The target is a DUF306 domain-containing protein from Microscilla.

Target sequence: MFTLSSCDATKEQDVTPVALDGTWQLIGYQGAAGKLEQNTENINENPIIAFKQGDYGGSTLHNAYTGSYTLINSQYLVLTTPVSTLTTESQWGVKFLESLPQAENYNIDNQLLYMTLKGGEVRMVFQKMK

Starting minibinder: DDSASARIRRDLRRELARAFEAEGFTREELEKAKSSREFSAFFERLIEAGSGPLLRLLRMFLDEDEIDEMLQSVFERILSR

The two are predicted to dock like this:
Amino acid sequence: MFTLSSCDATKEQDVTPVALDGTWQLIGYQGAAGKLEQNTENINENPIIAFKQGDYGGSTLHNAYTGSYTLINSQYLVLTTPVSTLTTESQWGVKFLESLPQAENYNIDNQLLYMTLKGGEVRMVFQKMK
Amino acid sequence: DDSASARIRRDLRRELARAFEAEGFTREELEKAKSSREFSAFFERLIEAGSGPLLRLLRMFLDEDEIDEMLQSVFERILSR
């Protein structure tokens, strides 16, 4: 728990939207037991996502996609259903695209982005790319 | 260069080439656009064809000069076929 002063430069509070800056690569899905489910079809290529000015987008293994996002109260994340290009998609890519609109909230901790999905039992885990 | 930039540029270039080829622009249209560097009519046509999401993604990752360079590269590849 931290307290901000009104005269502190660190108090320029649009930080939560800015915290999503950058490009994030999916590393897997983490369930209630804590086990990380990872891509078995192509362990070296995972979808990427970036956020900018109300838009989100990136690529899967086979497609590009975009959508819109809204941040609420600095902790809730709402993503619209993505629109993607129409190349036949891998099972991993389909799971990713279907999961995005199920995100309800997020948390960022040391270069990791967590998106908790509807139901609260599963979260997507992303690593920030350079 | 980082892996994010290389990955997304590869994917964007591939998708742009697919979109332009699907739209069936004539060689004359592509050559004129390439020489004049005027791409706005092409963007409007791609948006009407449903490629708006791709164009939004271009603007998320690339500045104006980078988009111009990518379009030149894509058109050149298409014209060389």

All structures and outcomes here are computed predictions, not measurements.

Trial 1 swaps S to D at position 5 in binder helix 1, where the serine has no steady target contact. The result is superior by the score and becomes the template, the design that later swaps build on. D5 makes no steady contact either. An acidic residue near a helix's N-terminus can favor the helix, which may explain the gain.

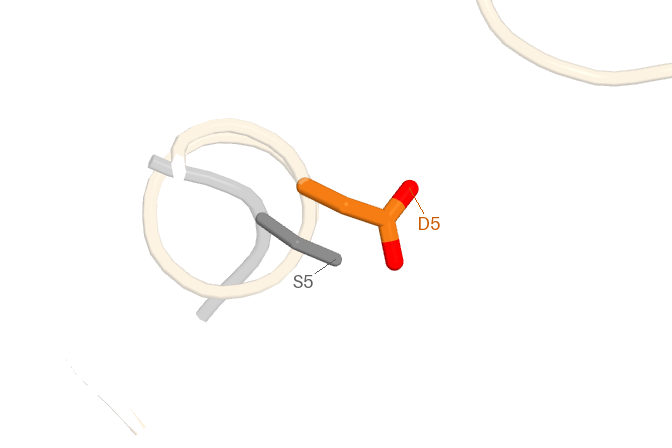
S to D at position 5, with no target residue near enough to draw; close-ups show old side chains in gray, new ones in orange and target residues in blue. These views use one predicted model apiece and draw its polar contacts as dashes; a bond that most other predictions lack is treated as absent in the text.

Trial 2 swaps A to G at position 4, D to R at 11, and P to Q at 53 in helix 4. On the target, A4 rests against T23 and M129, D11 hydrogen-bonds to S59, and P53 touches V83 and S84. The set is predicted to stabilize the complex and is carried forward. G4 only grazes the target, while Q53 meets target T66 and V83. R11 keeps the S59 bond, lies along target H62, N63 and A64, and hydrogen-bonds to the backbone of target L61 and H62. Arginine's reach and hydrogen-bond donors plausibly suit this loop, but no swap is tested alone.

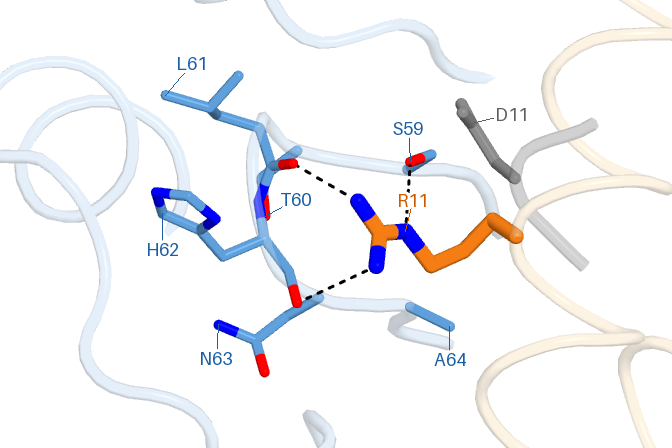
D to R at position 11, with target residues S59 through A64.

Trial 3 swaps M to F at position 60 in helix 4. The methionine lies against target D55, Y56 and G57, and its backbone hydrogen-bonds to target K52. By the score, the variant is far inferior. F60 adds contact with target K52 and T66, but the binder shifts, and its R7 and I8 lose target I48. A rigid ring probably fits less easily here than a flexible chain.

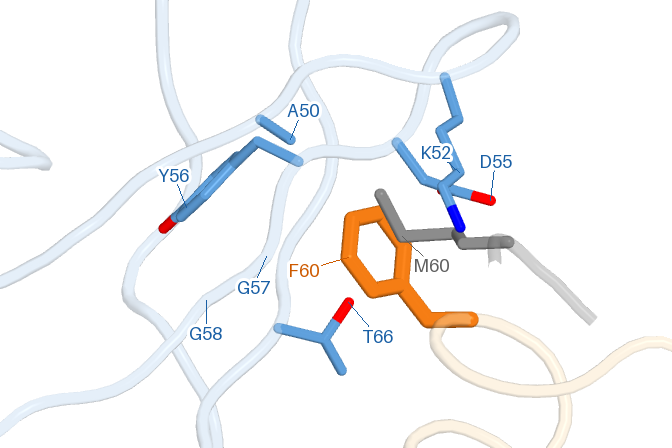
M to F at position 60, near target K52, D55, Y56, G57 and T66.

Trial 4 swaps I to F at position 8, where the isoleucine sits against target I48 and G58. This is predicted to destabilize the complex greatly. No reliable binding arrangement emerges, so crowding by the larger ring is only a guess.

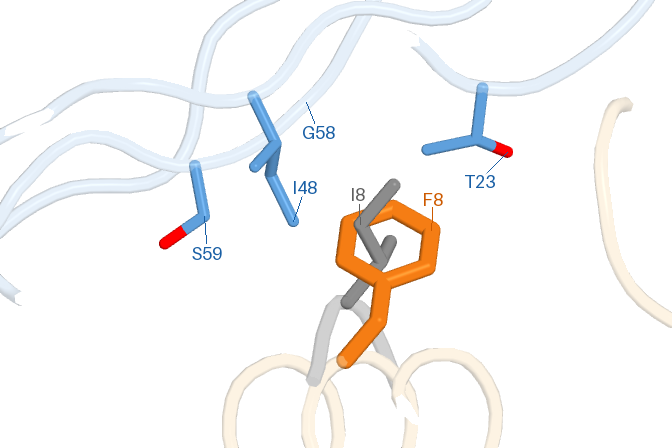
I to F at position 8, overlaid on the template's pose, with target T23, I48, G58 and S59.

Trial 5 swaps L to Y at position 16, a helix 1 site without steady target contact. It comes out inferior by the score. Y16 also stays off the target, and the interface contacts do not explain the loss.

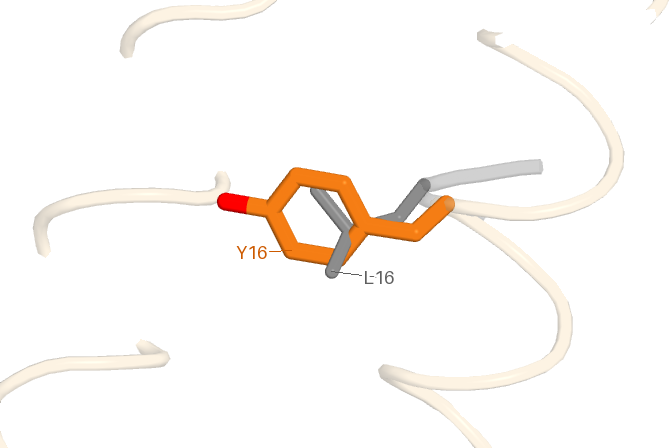
L to Y at position 16, with no target residue near enough to draw.

Trial 6 swaps D to L at position 5 and R to I at 7. D5 now brushes target T23, and R7 leans on target I48. The pair is superior by the score and gives the new template. L5 and I7 keep those same partners, while binder L54, M60 and F61 pick up target T85, F51 and G57, respectively. Isoleucine seems a natural hydrophobic match for I48, though either swap could be responsible.

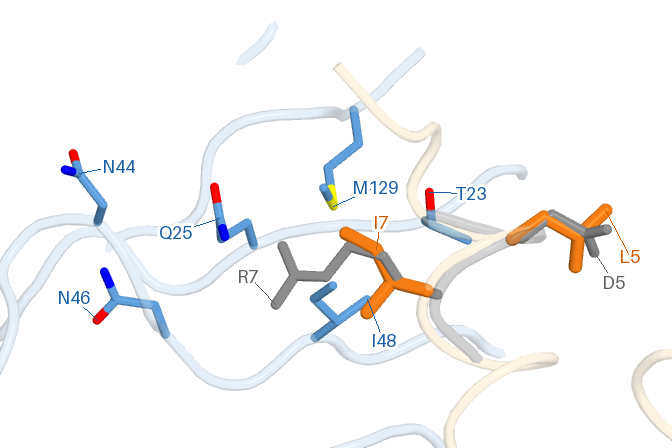
R to I at position 7 and D to L at 5, near target T23, I48 and M129.

Trial 7 swaps I to R at position 7 and L to M at 57. I7 touches target I48, and L57 covers target G57, A64, Y65 and T66. A large destabilization of the complex is predicted. R7 retains I48 and bonds to the backbone of target N44, but M57 loses G57 and binder L54 loses target T85. Leucine's branched shape may fill this patch better, although the returning arginine could share the blame.

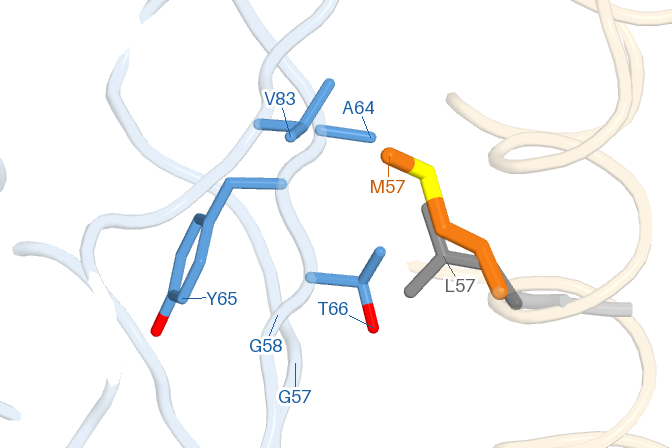
L to M at position 57, near target G57, A64, Y65 and T66.

Trial 8 swaps G to Y at position 4, I to V at 7, and Q to D at 53. G4 skims target T23, I48, M129 and K130, I7 contacts I48, and Q53 contacts target V83. The combination is far inferior by the score. The binder cannot be placed with confidence. Tyrosine may be too big for position 4, but the shorter valine or charged aspartate could also matter.

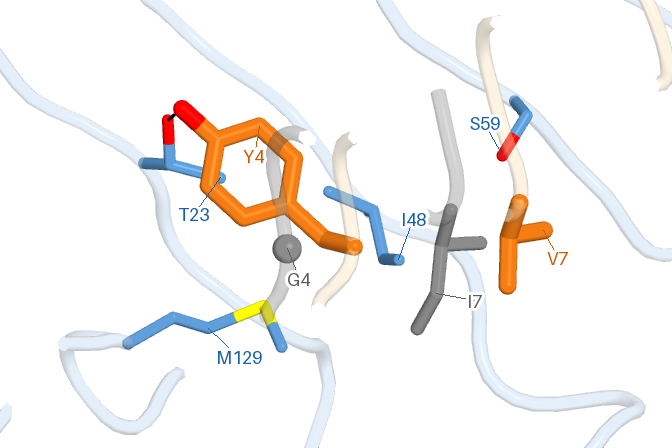
G to Y at position 4 and I to V at 7, with target T23, I48, S59 and M129.

Trial 9 swaps L to D at position 5, I to F at 8, and L to M at 12. L5 and L12 lightly touch target T23 and A64, respectively, and I8 meets target I48 and G58. Together they are predicted to destabilize the complex severely. D5 and M12 have no steady contacts, and F8 trades G58 for target A50. Binder I7 leaves I48, and R11 loses its backbone bonds to target L61 and H62, suggesting that helix 1 sits differently.

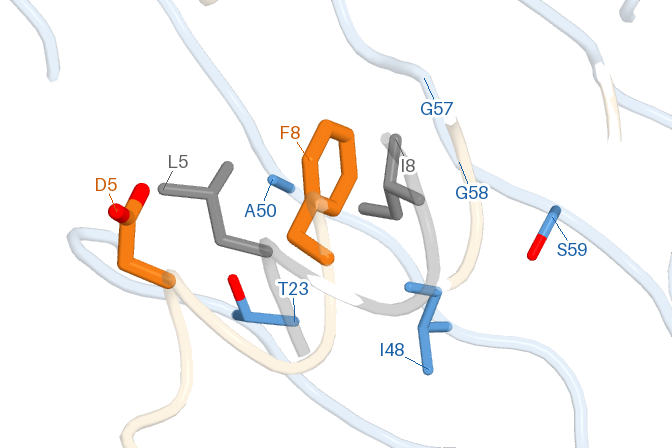
I to F at position 8 and L to D at 5, near target T23, I48, A50 and G58.

Trial 10 swaps L to D at position 5, L to M at 12, and E to A at 15. The leucines graze target T23 and A64, while E15 rests on target T85. The score marks this variant as inferior. D5 and M12 keep the light contacts, and A15 meets target N63 and A64 instead of T85. Binder R11 again gives up its bonds to target L61 and H62, a possible cost that cannot be pinned on one swap.

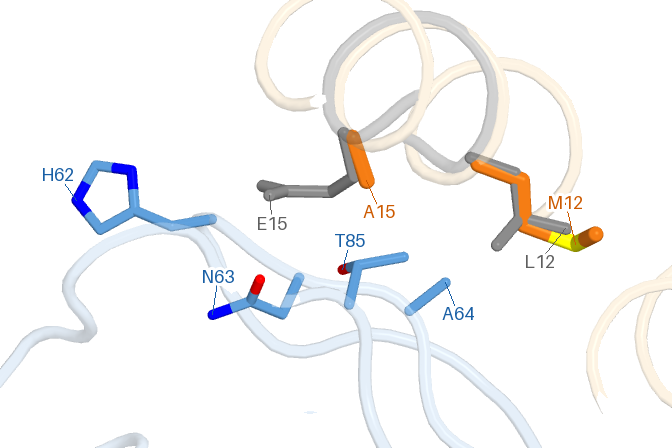
E to A at position 15 and L to M at 12, with the old binder overlaid on the new pose, near target H62, N63, A64 and T85.

Trial 11 swaps I to F at position 8 alone, replacing the template's contact with target I48 and G58. The variant is far inferior by the score. F8 keeps both partners, yet binder I7 loses I48 and R11 loses its bonds to target L61 and H62. The ring's bulk likely disturbs its neighbors.

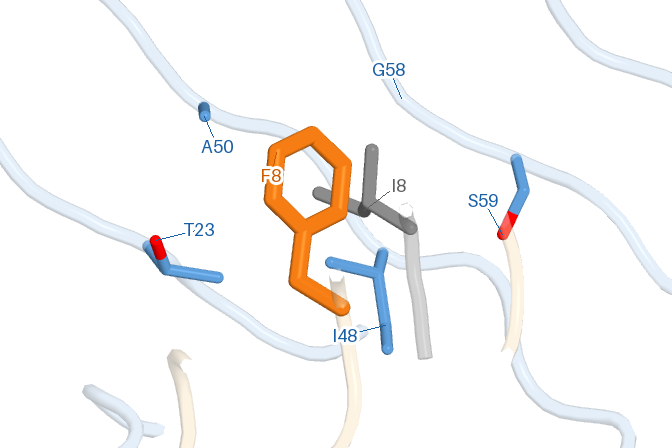
I to F at position 8, with target T23, I48, A50, G58 and S59.

Trial 12 swaps L to M at position 12, E to A at 15, and M to F at 60. L12 brushes target A64, E15 touches target T85, and M60 spans target A50 to K52 and D55 to G57. The prediction is a strongly destabilized complex. All three new residues keep those partners, and A15 adds target N63, but binder R11 leaves target L61 and H62. Given trial 3, F60 is a likely contributor.

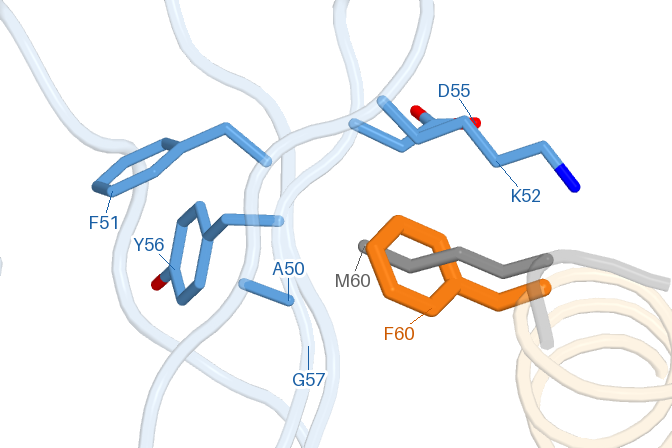
M to F at position 60, with target A50 to K52 and D55 to G57.

Trial 13 swaps A to E at position 22, which has no steady target contact, and M to F at 60, which covers the patch from target A50 to G57. By the score, the pair is far inferior. Its placement is too uncertain to read contacts from, and the effect of E22 cannot be separated out.

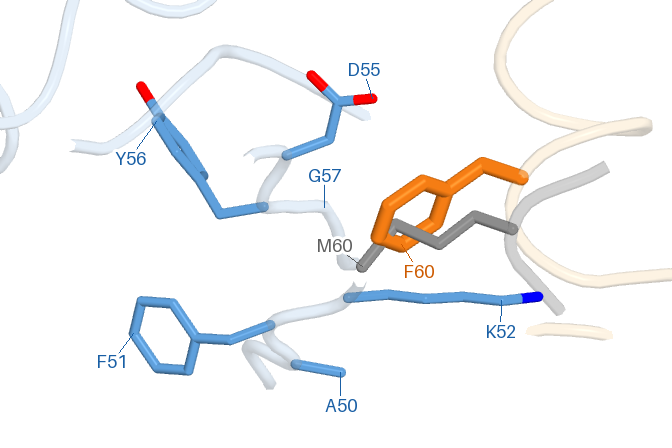
M to F at position 60, beside target A50, F51, K52, D55, Y56 and G57.

Trial 14 swaps only M to F at position 60, where methionine occupies that same patch. This is predicted to destabilize the complex greatly. Again no dependable arrangement appears, so F60 alone is enough to produce a loss like that in trial 13.

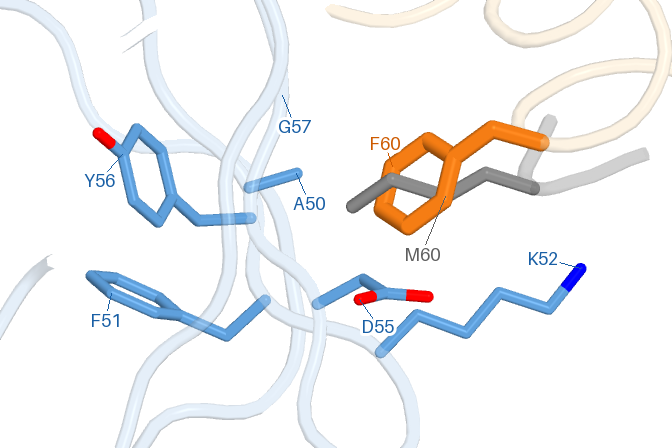
M to F at position 60, shown with target A50 to K52 and D55 to G57.

Trial 15 swaps G to W at position 4, R to N at 11, and M to N at 60. G4 skims the target around T23, R11 grips target S59 and the loop after it, and M60 covers the patch around target Y56. The trio proves far inferior by the score. There is no trustworthy model of its contacts. Added bulk at 4, shorter reach at 11 and lost hydrophobic surface at 60 are all plausible causes.

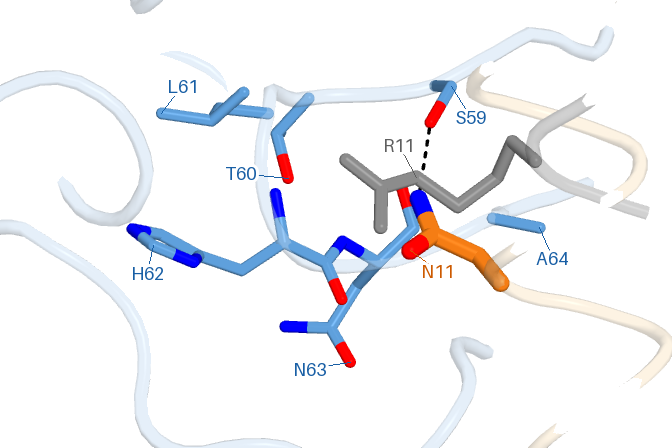
R to N at position 11, with target residues S59 through A64.

Trial 16 swaps I to F at position 8 and E to A at 15, replacing residues that touch target I48 and G58, and target T85, respectively. Predicted destabilization of the complex is large. The binder shifts, with F8 adding target T23 and G57, and A15 moving to target N63 and A64. Binder I7 loses I48 and R11 loses its bond to target L61, echoing F8 alone.

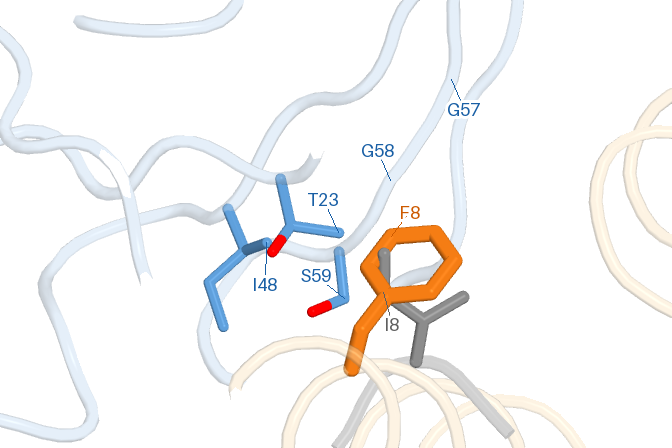
I to F at position 8, with target T23, I48, G57, G58 and S59.

The best design is the template from trial 6, which carries G4, L5, I7, R11 and Q53. It is far superior to the start by the score, and its interface is predicted with confidence.

Final sequence: DDSGLAIIRRRLRRELARAFEAEGFTREELEKAKSSREFSAFFERLIEAGSGQLLRLLRMFLDEDEIDEMLQSVFERILSR

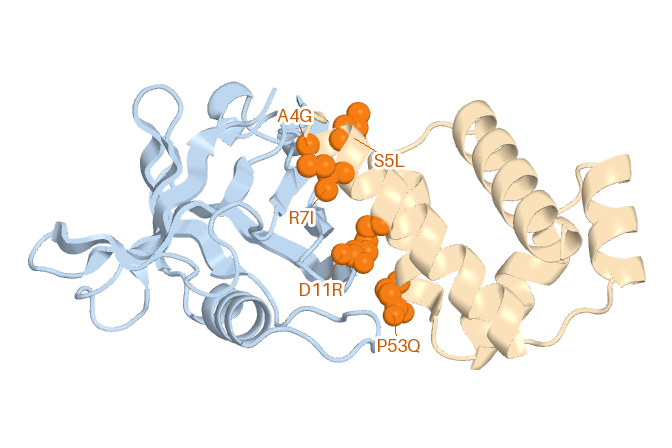
The final complex, with the target pale blue, the binder pale orange and side chains that differ from the start as orange spheres.

For this target, the predictions favor aliphatic side chains against its strands: binder I7 and I8 on target I48, L57 on target G57 and A64 to T66, and flexible M60 across target A50 to K52 and D55 to G57. They also favor a long hydrogen-bond donor, R11, at target S59, L61 and H62, and a small residue at binder position 4, though both preferences come from combined swaps.

Binder E15 and L54 on target T85, and Q53 on target V83, line the interface. So do three residues never varied: R18 bonding to target T87, R56 forming a salt bridge with target D55, and F61 on target A50 and G57.

The clearest thing to avoid is phenylalanine at binder position 8 or 60, since each alone is predicted to destabilize the complex greatly. Tyrosine at 16 is also disfavored, and variants in which R11 loses its hold on the target's L61 and H62 backbone consistently score lower.